Nanobody variants against a Parcubacteria nucleotidyltransferase-domain protein

The target is the polymerase beta nucleotidyltransferase domain-containing protein from the Parcubacteria group; the sequence may be one domain of it.

Target sequence: MLNLTEEQKTRLKVVAEKYSLKFVVAHGSYATGKEHKGSDLDIAVLGIKEIPFHKQLELHGDLANIFGDNEIRELDLKELNKTDALFRYLVVRDGVLLCGNNADYEEFKAYARRDFELSKDLFDLEELLVKKQNKLLHRAYA

Starting nanobody, numbered sequentially from its first residue: QVQLVESGGGLVQAEGSLRLSCLVSGDAFSGGIMGWYRQAPGKQREFVARISSSGYPLYADSVRGRFTISKDNSKKTLYLQMGSLQPEDTAVYYCRLRFYDEYWGQGTQVTVSS

Computed backbone of the complex, before any changes:
Amino acid sequence: MLNLTEEQKTRLKVVAEKYSLKFVVAHGSYATGKEHKGSDLDIAVLGIKEIPFHKQLELHGDLANIFGDNEIRELDLKELNKTDALFRYLVVRDGVLLCGNNADYEEFKAYARRDFELSKDLFDLEELLVKKQNKLLHRAYA
Amino acid sequence: QVQLVESGGGLVQAEGSLRLSCLVSGDAFSGGIMGWYRQAPGKQREFVARISSSGYPLYADSVRGRFTISKDNSKKTLYLQMGSLQPEDTAVYYCRLRFYDEYWGQGTQVTVSS
């Protein structure tokens, strides 16, 4: 289970302000308490706006200065603005808020859960429509 | 489904260079952590280099300055540029991807002769 010192919390707040982050969330095994030797520390962030790739590299470095990043315990960073619905759902299912406004995070969780269910329904509908179209084409040309 | 296919290994003289490639099938490439590991005969598999999902590199001390990890998202390919090769770099090199699950390639042999 990931537990931040008071110094880490203060430094993380400074980083969140530097990059205009709404929140910072731990996910994966360190968030669920199922980490083992060699598990990655998985961090997700949501910016007020999409974070450009070169800024994500800088952000990773700043987080590595706070949490460490090495071969024994790697750090991974994902920015949530451009992730798929499944990933966002998995983050909020297991996620632990490290920094940021709790109301913003609760709103994002509600969105991520709803978006995942809608995306699943649309995928299921697309499959049915493709099957129907294929049946019509086979009858027309068979 | 994710598959990793390594290439670029072979026999090279000391001080030579090789570039390893790892082609990734499926949609996990840009979202995953990718890296290279190696295993010499009679030794445990060891970390060589890793590139994070955001592109941030990490190197083992033994290869820092000689090896460069990179990826090309458009080709879904991970690279390891190996320079100043020495006999102790002889090993089977494995590509690794972590994206929810952990995936490994079959390995490619690198042999450095003196």

Every structure and every binding outcome on this page was computed, not measured.

The first variant carried S54→N in CDR2. S54 hydrogen-bonded to the target's H60. The change was predicted to be an improvement for binding, and the variant became the incumbent. N54 kept the hydrogen bond to H60 while the pose as a whole shifted. Asparagine is polar like serine but larger, which may suit this spot, though the contact itself does not explain the gain.

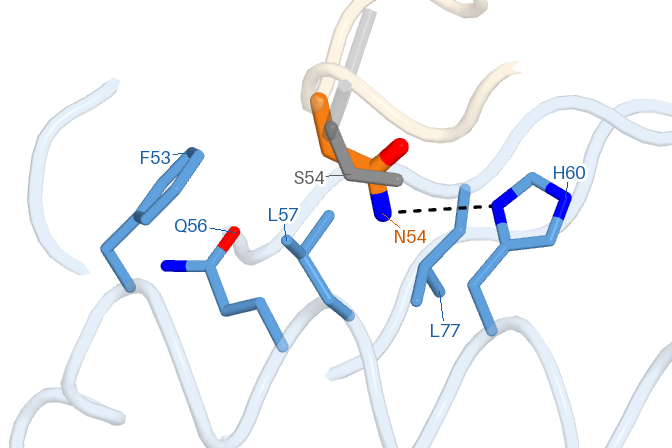
Close-up of S54→N, with the old side chain in gray, the new one in orange and target residues F53, Q56, L57, H60 and L77 in blue. Each close-up shows one of several predicted models, with close polar atoms joined by dashes; some don't hold up in repeat predictions, and the text doesn't count them.

The next variant joined two CDR2 mutations, R50→N/S52→T. R50 formed a salt bridge with the target's D69 and packed against E74, while S52 only grazed H60, L75 and D76. The predicted affinity fell sharply, and the incumbent stayed. No reliable placement came out, so the new contacts cannot be read. Asparagine has no charge to offer two acidic residues, a likely part of the loss, but the pair was not separated.

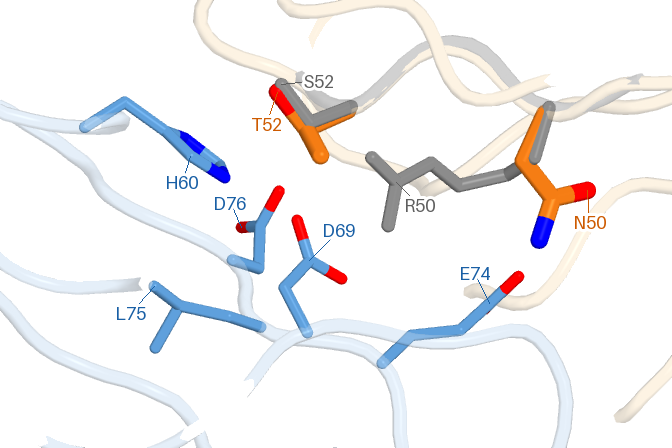
Close-up of R50→N/S52→T laid onto the earlier design's pose, with target residues H60, D69, E74, L75 and D76.

G55→T/R96→K followed, one mutation in CDR2 and one in CDR3. G55 lightly touched the target's L57, and R96 held a salt bridge with E74. The binder's predicted hold on the target loosened greatly, and the incumbent was kept. The variant had no dependable pose. Lysine keeps the positive charge, so loss of charge cannot be the reason, and the contacts do not show which mutation did the harm.

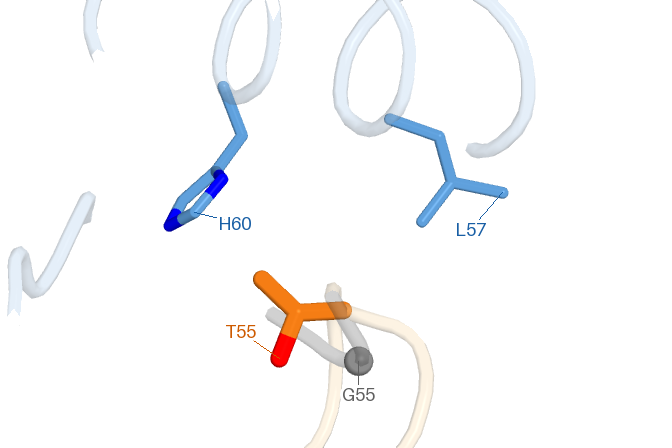
Close-up of G55→T, with target residues L57 and H60.

N54→T/Y100→S then changed CDR2 and CDR3 together. N54 hydrogen-bonded to the target's H60, and Y100 packed against L90. The complex was predicted to be far more loosely bound, so neither mutation was carried forward. Again the binder could not be placed with confidence. Serine lacks tyrosine's large aromatic ring and could not cover L90 in the same way, but the threonine may equally have been at fault.

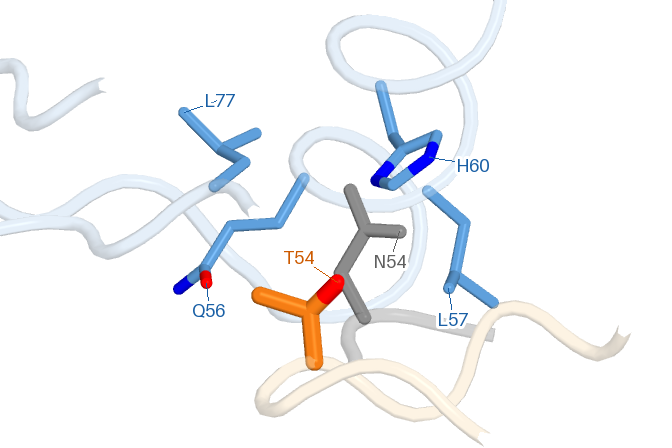
Close-up of N54→T, with target residues Q56, L57, H60 and L77.

N54→T came back in a different pair, N54→T/L58→V, both in CDR2. N54 still bonded to the target's H60, and L58 packed against N70. Predicted binding to the target went steeply downward, and the incumbent held its place. With no settled pose, the new contacts are unknown. Valine is shorter than leucine and may have covered N70 less well, but this pair alone does not divide the blame.

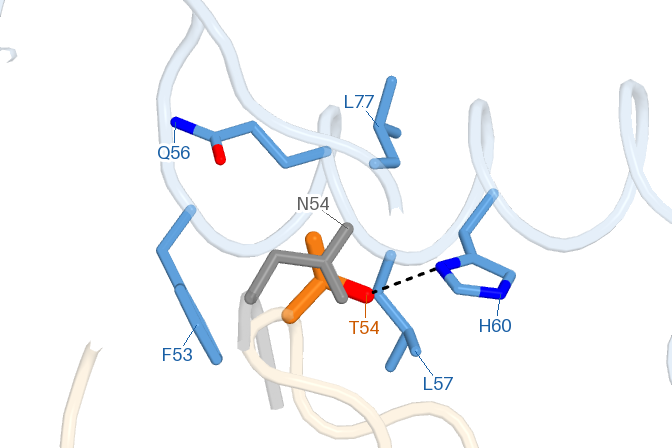
Close-up of N54→T, with target residues F53, Q56, L57, H60 and L77.

S52→A/F99→Y paired CDR2 with CDR3. S52 brushed the target's H60, L75 and D76, and F99 had no steady contact with it. For binding, the predicted result was an improvement, and both mutations passed into the new incumbent. A52 grazed the same three residues, and Y99 still touched nothing steadily. The contacts therefore do not explain the gain, nor say which mutation brought it.

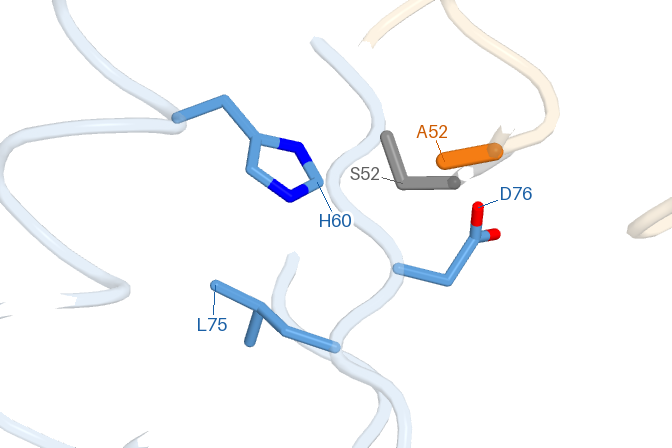
Close-up of S52→A, with target residues H60, L75 and D76.

S53→R/N54→E altered two neighbors in CDR2. S53 hydrogen-bonded to the target's D76 through both its backbone and its side chain, and N54 bonded to H60. The predicted affinity dropped by a wide margin, leaving the incumbent unchanged. No trustworthy pose emerged. Arginine is much bulkier than serine and may not have fitted where S53 sat close to D76, though the glutamate could also have contributed.

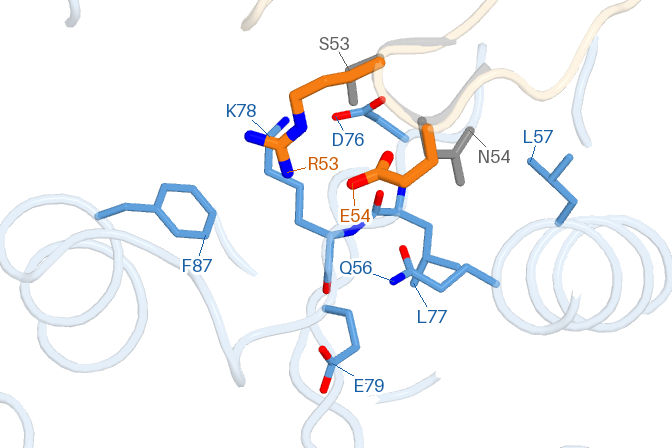
Close-up of S53→R/N54→E laid onto the earlier design's pose, with target residues Q56, L57, D76, L77, K78, E79 and F87.

R50→M/Y56→F was also confined to CDR2. R50 made salt bridges with the target's D69 and E74 and packed against E74, and Y56 packed against L57, H60 and G61. The predicted hold on the target weakened greatly, and the incumbent remained. The binding position was left unresolved. Methionine is uncharged and cannot pair with the two acids, a probable cost; phenylalanine keeps the aromatic ring, but its own effect was not isolated.

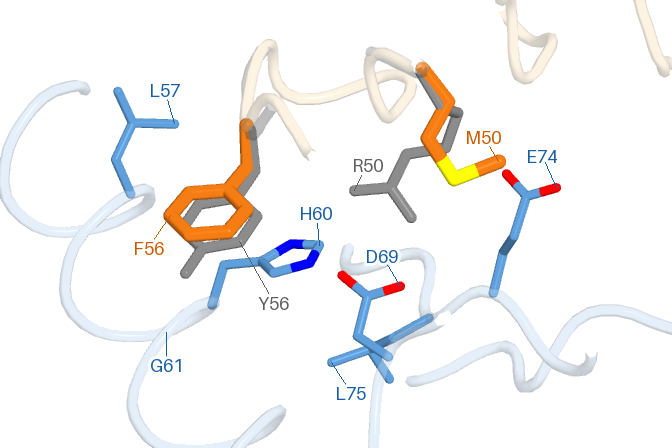
Close-up of Y56→F/R50→M laid onto the earlier design's pose, with target residues L57, H60, G61, D69, E74 and L75.

R50→F/Y100→W put larger aromatics into play in CDR2 and CDR3. R50 had the same salt bridges to the target's D69 and E74, and Y100 now packed against K135. The complex was predicted to be much more loosely bound, and the incumbent stood. No pose could be relied on. Phenylalanine, like methionine, brings no charge to the acidic pair, which probably mattered, while tryptophan's share is unknown.

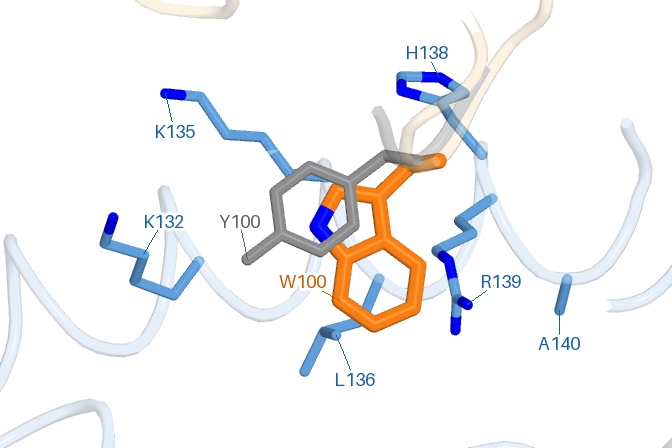
Close-up of Y100→W laid onto the earlier design's pose, with target residues K132, K135, L136, H138, R139 and A140.

L58→V was next made on its own. L58, in CDR2, packed against the target's N70. Predicted binding went sharply downward, and leucine was kept. The valine variant had no confident placement. With nothing else changed, the loss belongs to this mutation, probably because the shorter side chain fills less space beside N70. It could also account for much of the earlier loss with N54→T.

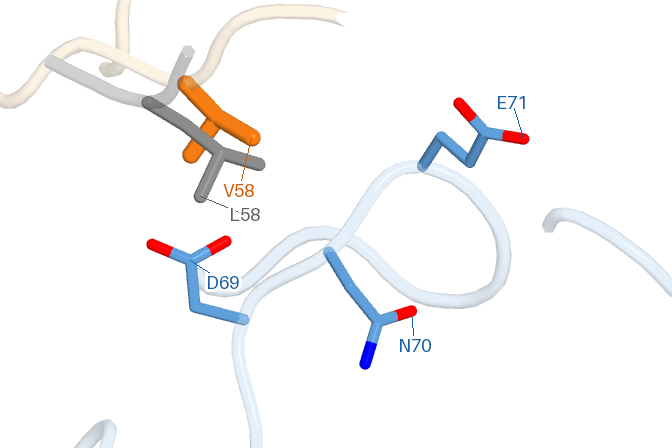
Close-up of L58→V, with target residues D69, N70 and E71.

S53→H/Y56→L returned to two CDR2 contact positions. S53 made its backbone and side-chain hydrogen bonds to the target's D76, and Y56 packed against L57, H60 and G61. This was predicted to be a large decline in binding, and the incumbent was retained. The model settled on no clear pose. Histidine is bulkier than serine, and leucine lacks tyrosine's aromatic ring; either could have hurt.

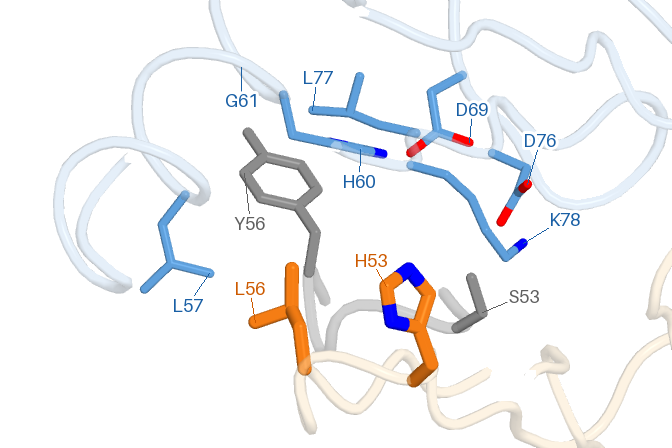
Close-up of Y56→L/S53→H, with target residues L57, H60, G61, D69, D76, L77 and K78.

G55→Y/Y99→D combined a CDR2 glycine with a CDR3 residue. G55 lightly touched the target's L57, and Y99 had no steady contact. The predicted affinity fell far, so the incumbent carried on. No usable pose was found. Tyrosine is very much larger than glycine and may have crowded the surface near L57, but the new aspartate was not tested separately.

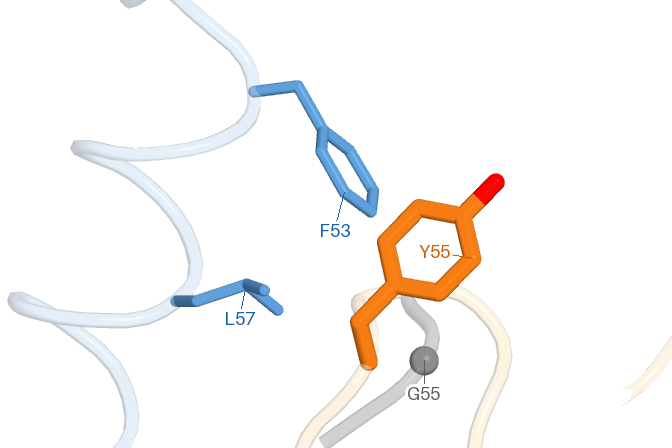
Close-up of G55→Y laid onto the earlier design's pose, with target residues F53 and L57.

A52→S/Y100→N restored the original serine in CDR2 and changed CDR3. A52 grazed the target's H60, L75 and D76, and Y100 packed against K135. The predicted hold was essentially unchanged, and the incumbent was kept. S52 brushed the same three residues, whereas N100 had no steady contact. The packing on K135 therefore seems to have counted for little, unless the two mutations offset each other.

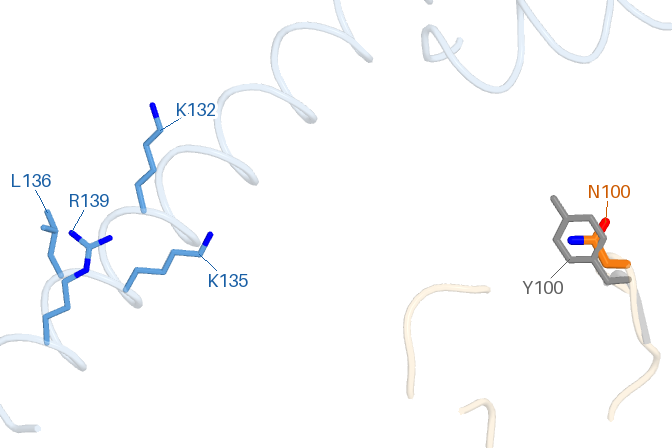
Close-up of Y100→N, with target residues K132, K135, L136 and R139.

R96→H/D101→Y changed two CDR3 residues. R96 held its salt bridge with the target's E74, and D101 packed against H138. The complex was predicted to be far less tightly bound, and neither mutation was taken up. The new side chains had no confident position. Histidine is mostly uncharged at neutral pH and would be a weaker partner for E74, a plausible cause that the pairing leaves unproven.

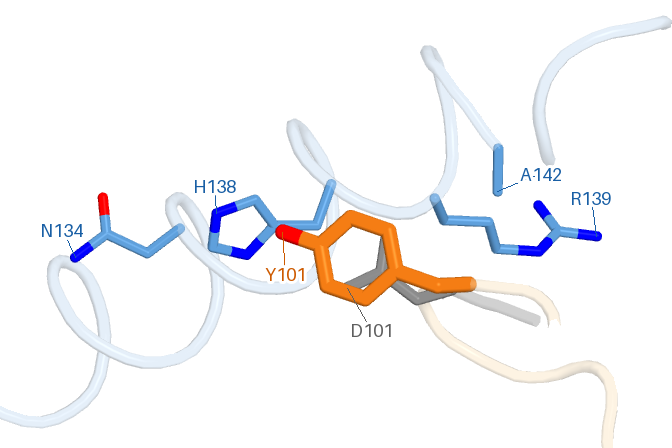
Close-up of D101→Y laid onto the earlier design's pose, with target residues N134, H138, R139 and A142.

R50→G/D101→E spanned CDR2 and CDR3. R50 bridged the target's D69 and E74, and D101 packed against H138. Predicted binding went strongly downward, and the incumbent was left as it was. No firm pose was obtained. Glycine has no side chain with which to reach the two acids, which probably explains much of the loss; glutamate keeps aspartate's charge, but its effect remains open.

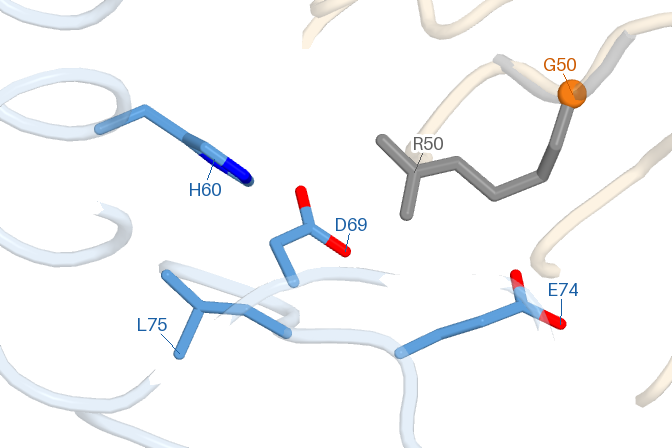
Close-up of R50→G laid onto the earlier design's pose, with target residues H60, D69, E74 and L75.

G31→A/R98→K joined CDR1 and CDR3. G31 only just touched the target's K78, while R98 hydrogen-bonded to the backbone of G38 and both packed against and salt-bridged D40. The change was predicted to improve binding, and both mutations entered the new incumbent. A31 made a backbone hydrogen bond to K78. K98 kept the G38 and D40 contacts and added a salt bridge with E74. That extra charge pairing may have helped, though the gain belongs to the pair.

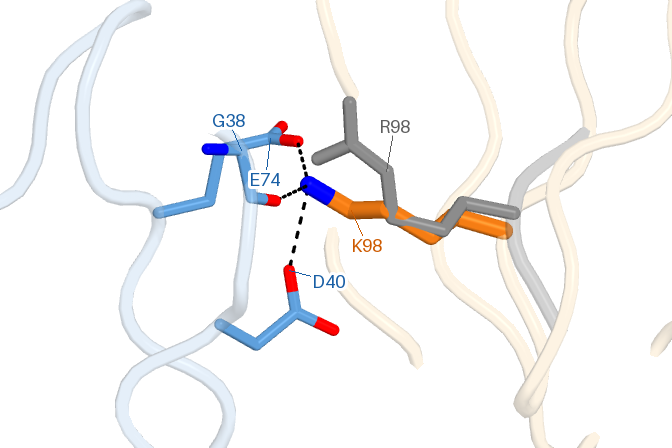
Close-up of R98→K, with target residues G38, D40 and E74.

L58→V/Y100→L tested valine in CDR2 again, now alongside a CDR3 mutation. L58 packed against the target's N70, and Y100 barely met L90. The predicted affinity fell heavily, and the incumbent stayed in place. This time the contacts could be read: L100 packed against L90, but V58 only grazed D69, and Y56 no longer packed against L57. The shorter valine is the likelier culprit, given its loss when tested alone.

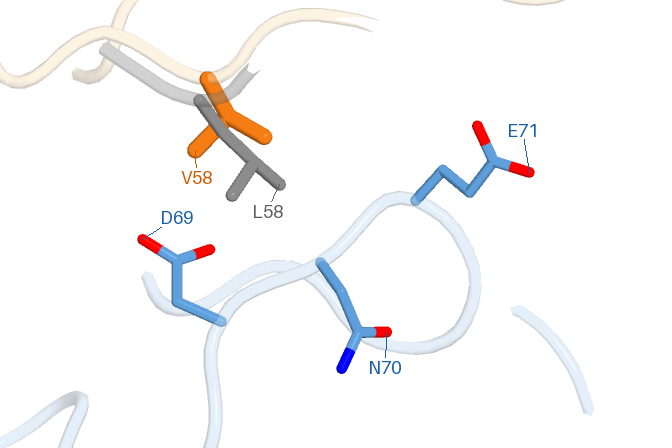
Close-up of L58→V, with target residues D69, N70 and E71.

M34→V/K98→R changed CDR1 and returned position 98 to arginine. M34 had no steady contact with the target, and K98 bonded to the backbone of G38, packed against D40 and bridged both D40 and E74. The predicted hold on the target loosened, and the incumbent was kept. V34 still touched nothing steadily. R98 retained its G38 and D40 contacts but lost the salt bridge with E74, a likely reason for the decline, although M34→V could have played a part.

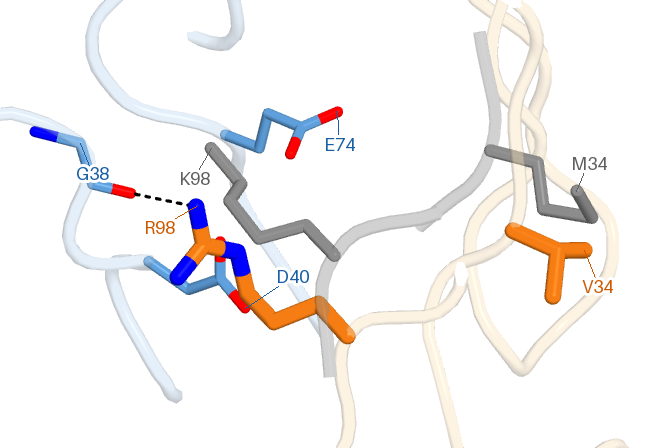
Close-up of K98→R/M34→V, with target residues G38, D40 and E74.

The best design overall was therefore the one carrying G31→A, S52→A, S54→N, R98→K and F99→Y. It was predicted to bind far better than the starting nanobody, with moderate confidence in its interface.

Final nanobody: QVQLVESGGGLVQAEGSLRLSCLVSGDAFSAGIMGWYRQAPGKQREFVARIASNGYPLYADSVRGRFTISKDNSKKTLYLQMGSLQPEDTAVYYCRLKYYDEYWGQGTQVTVSS

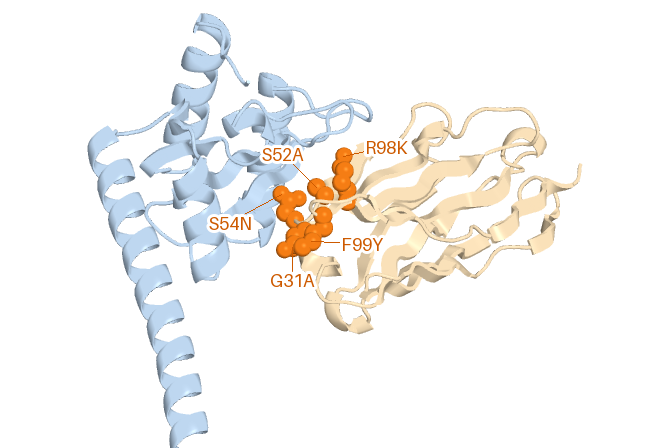
The whole final complex, with the target in pale blue, the binder in pale orange and the side chains that differ from the start as orange spheres.

What the predictions favor against this target is, first, positive charge facing its acidic patch. The binder's R50 meets D69 and E74, and all four uncharged replacements came with large predicted losses, though always beside a second mutation. R96 also pairs with E74; lysine and histidine both failed there in pairs, so arginine is the safer choice. At position 98, lysine looks better than arginine because it reaches E74 as well as D40, again with a partner mutation in each comparison.

CDR2 needs a close fit. L58 has the clearest support: valine failed alone as well as in pairs. A small, polar S53 suits D76, and a polar N54 suits H60, while an aromatic Y56 covers L57, H60 and G61. Large residues at 53, threonine or glutamate at 54, and anything bigger than glycine at 55 are best avoided, though these warnings rest on paired mutations. Position 52 seems to accept alanine or serine, and position 100 appears tolerant, since asparagine there cost nothing visible. D101 is best left alone until it is tested singly.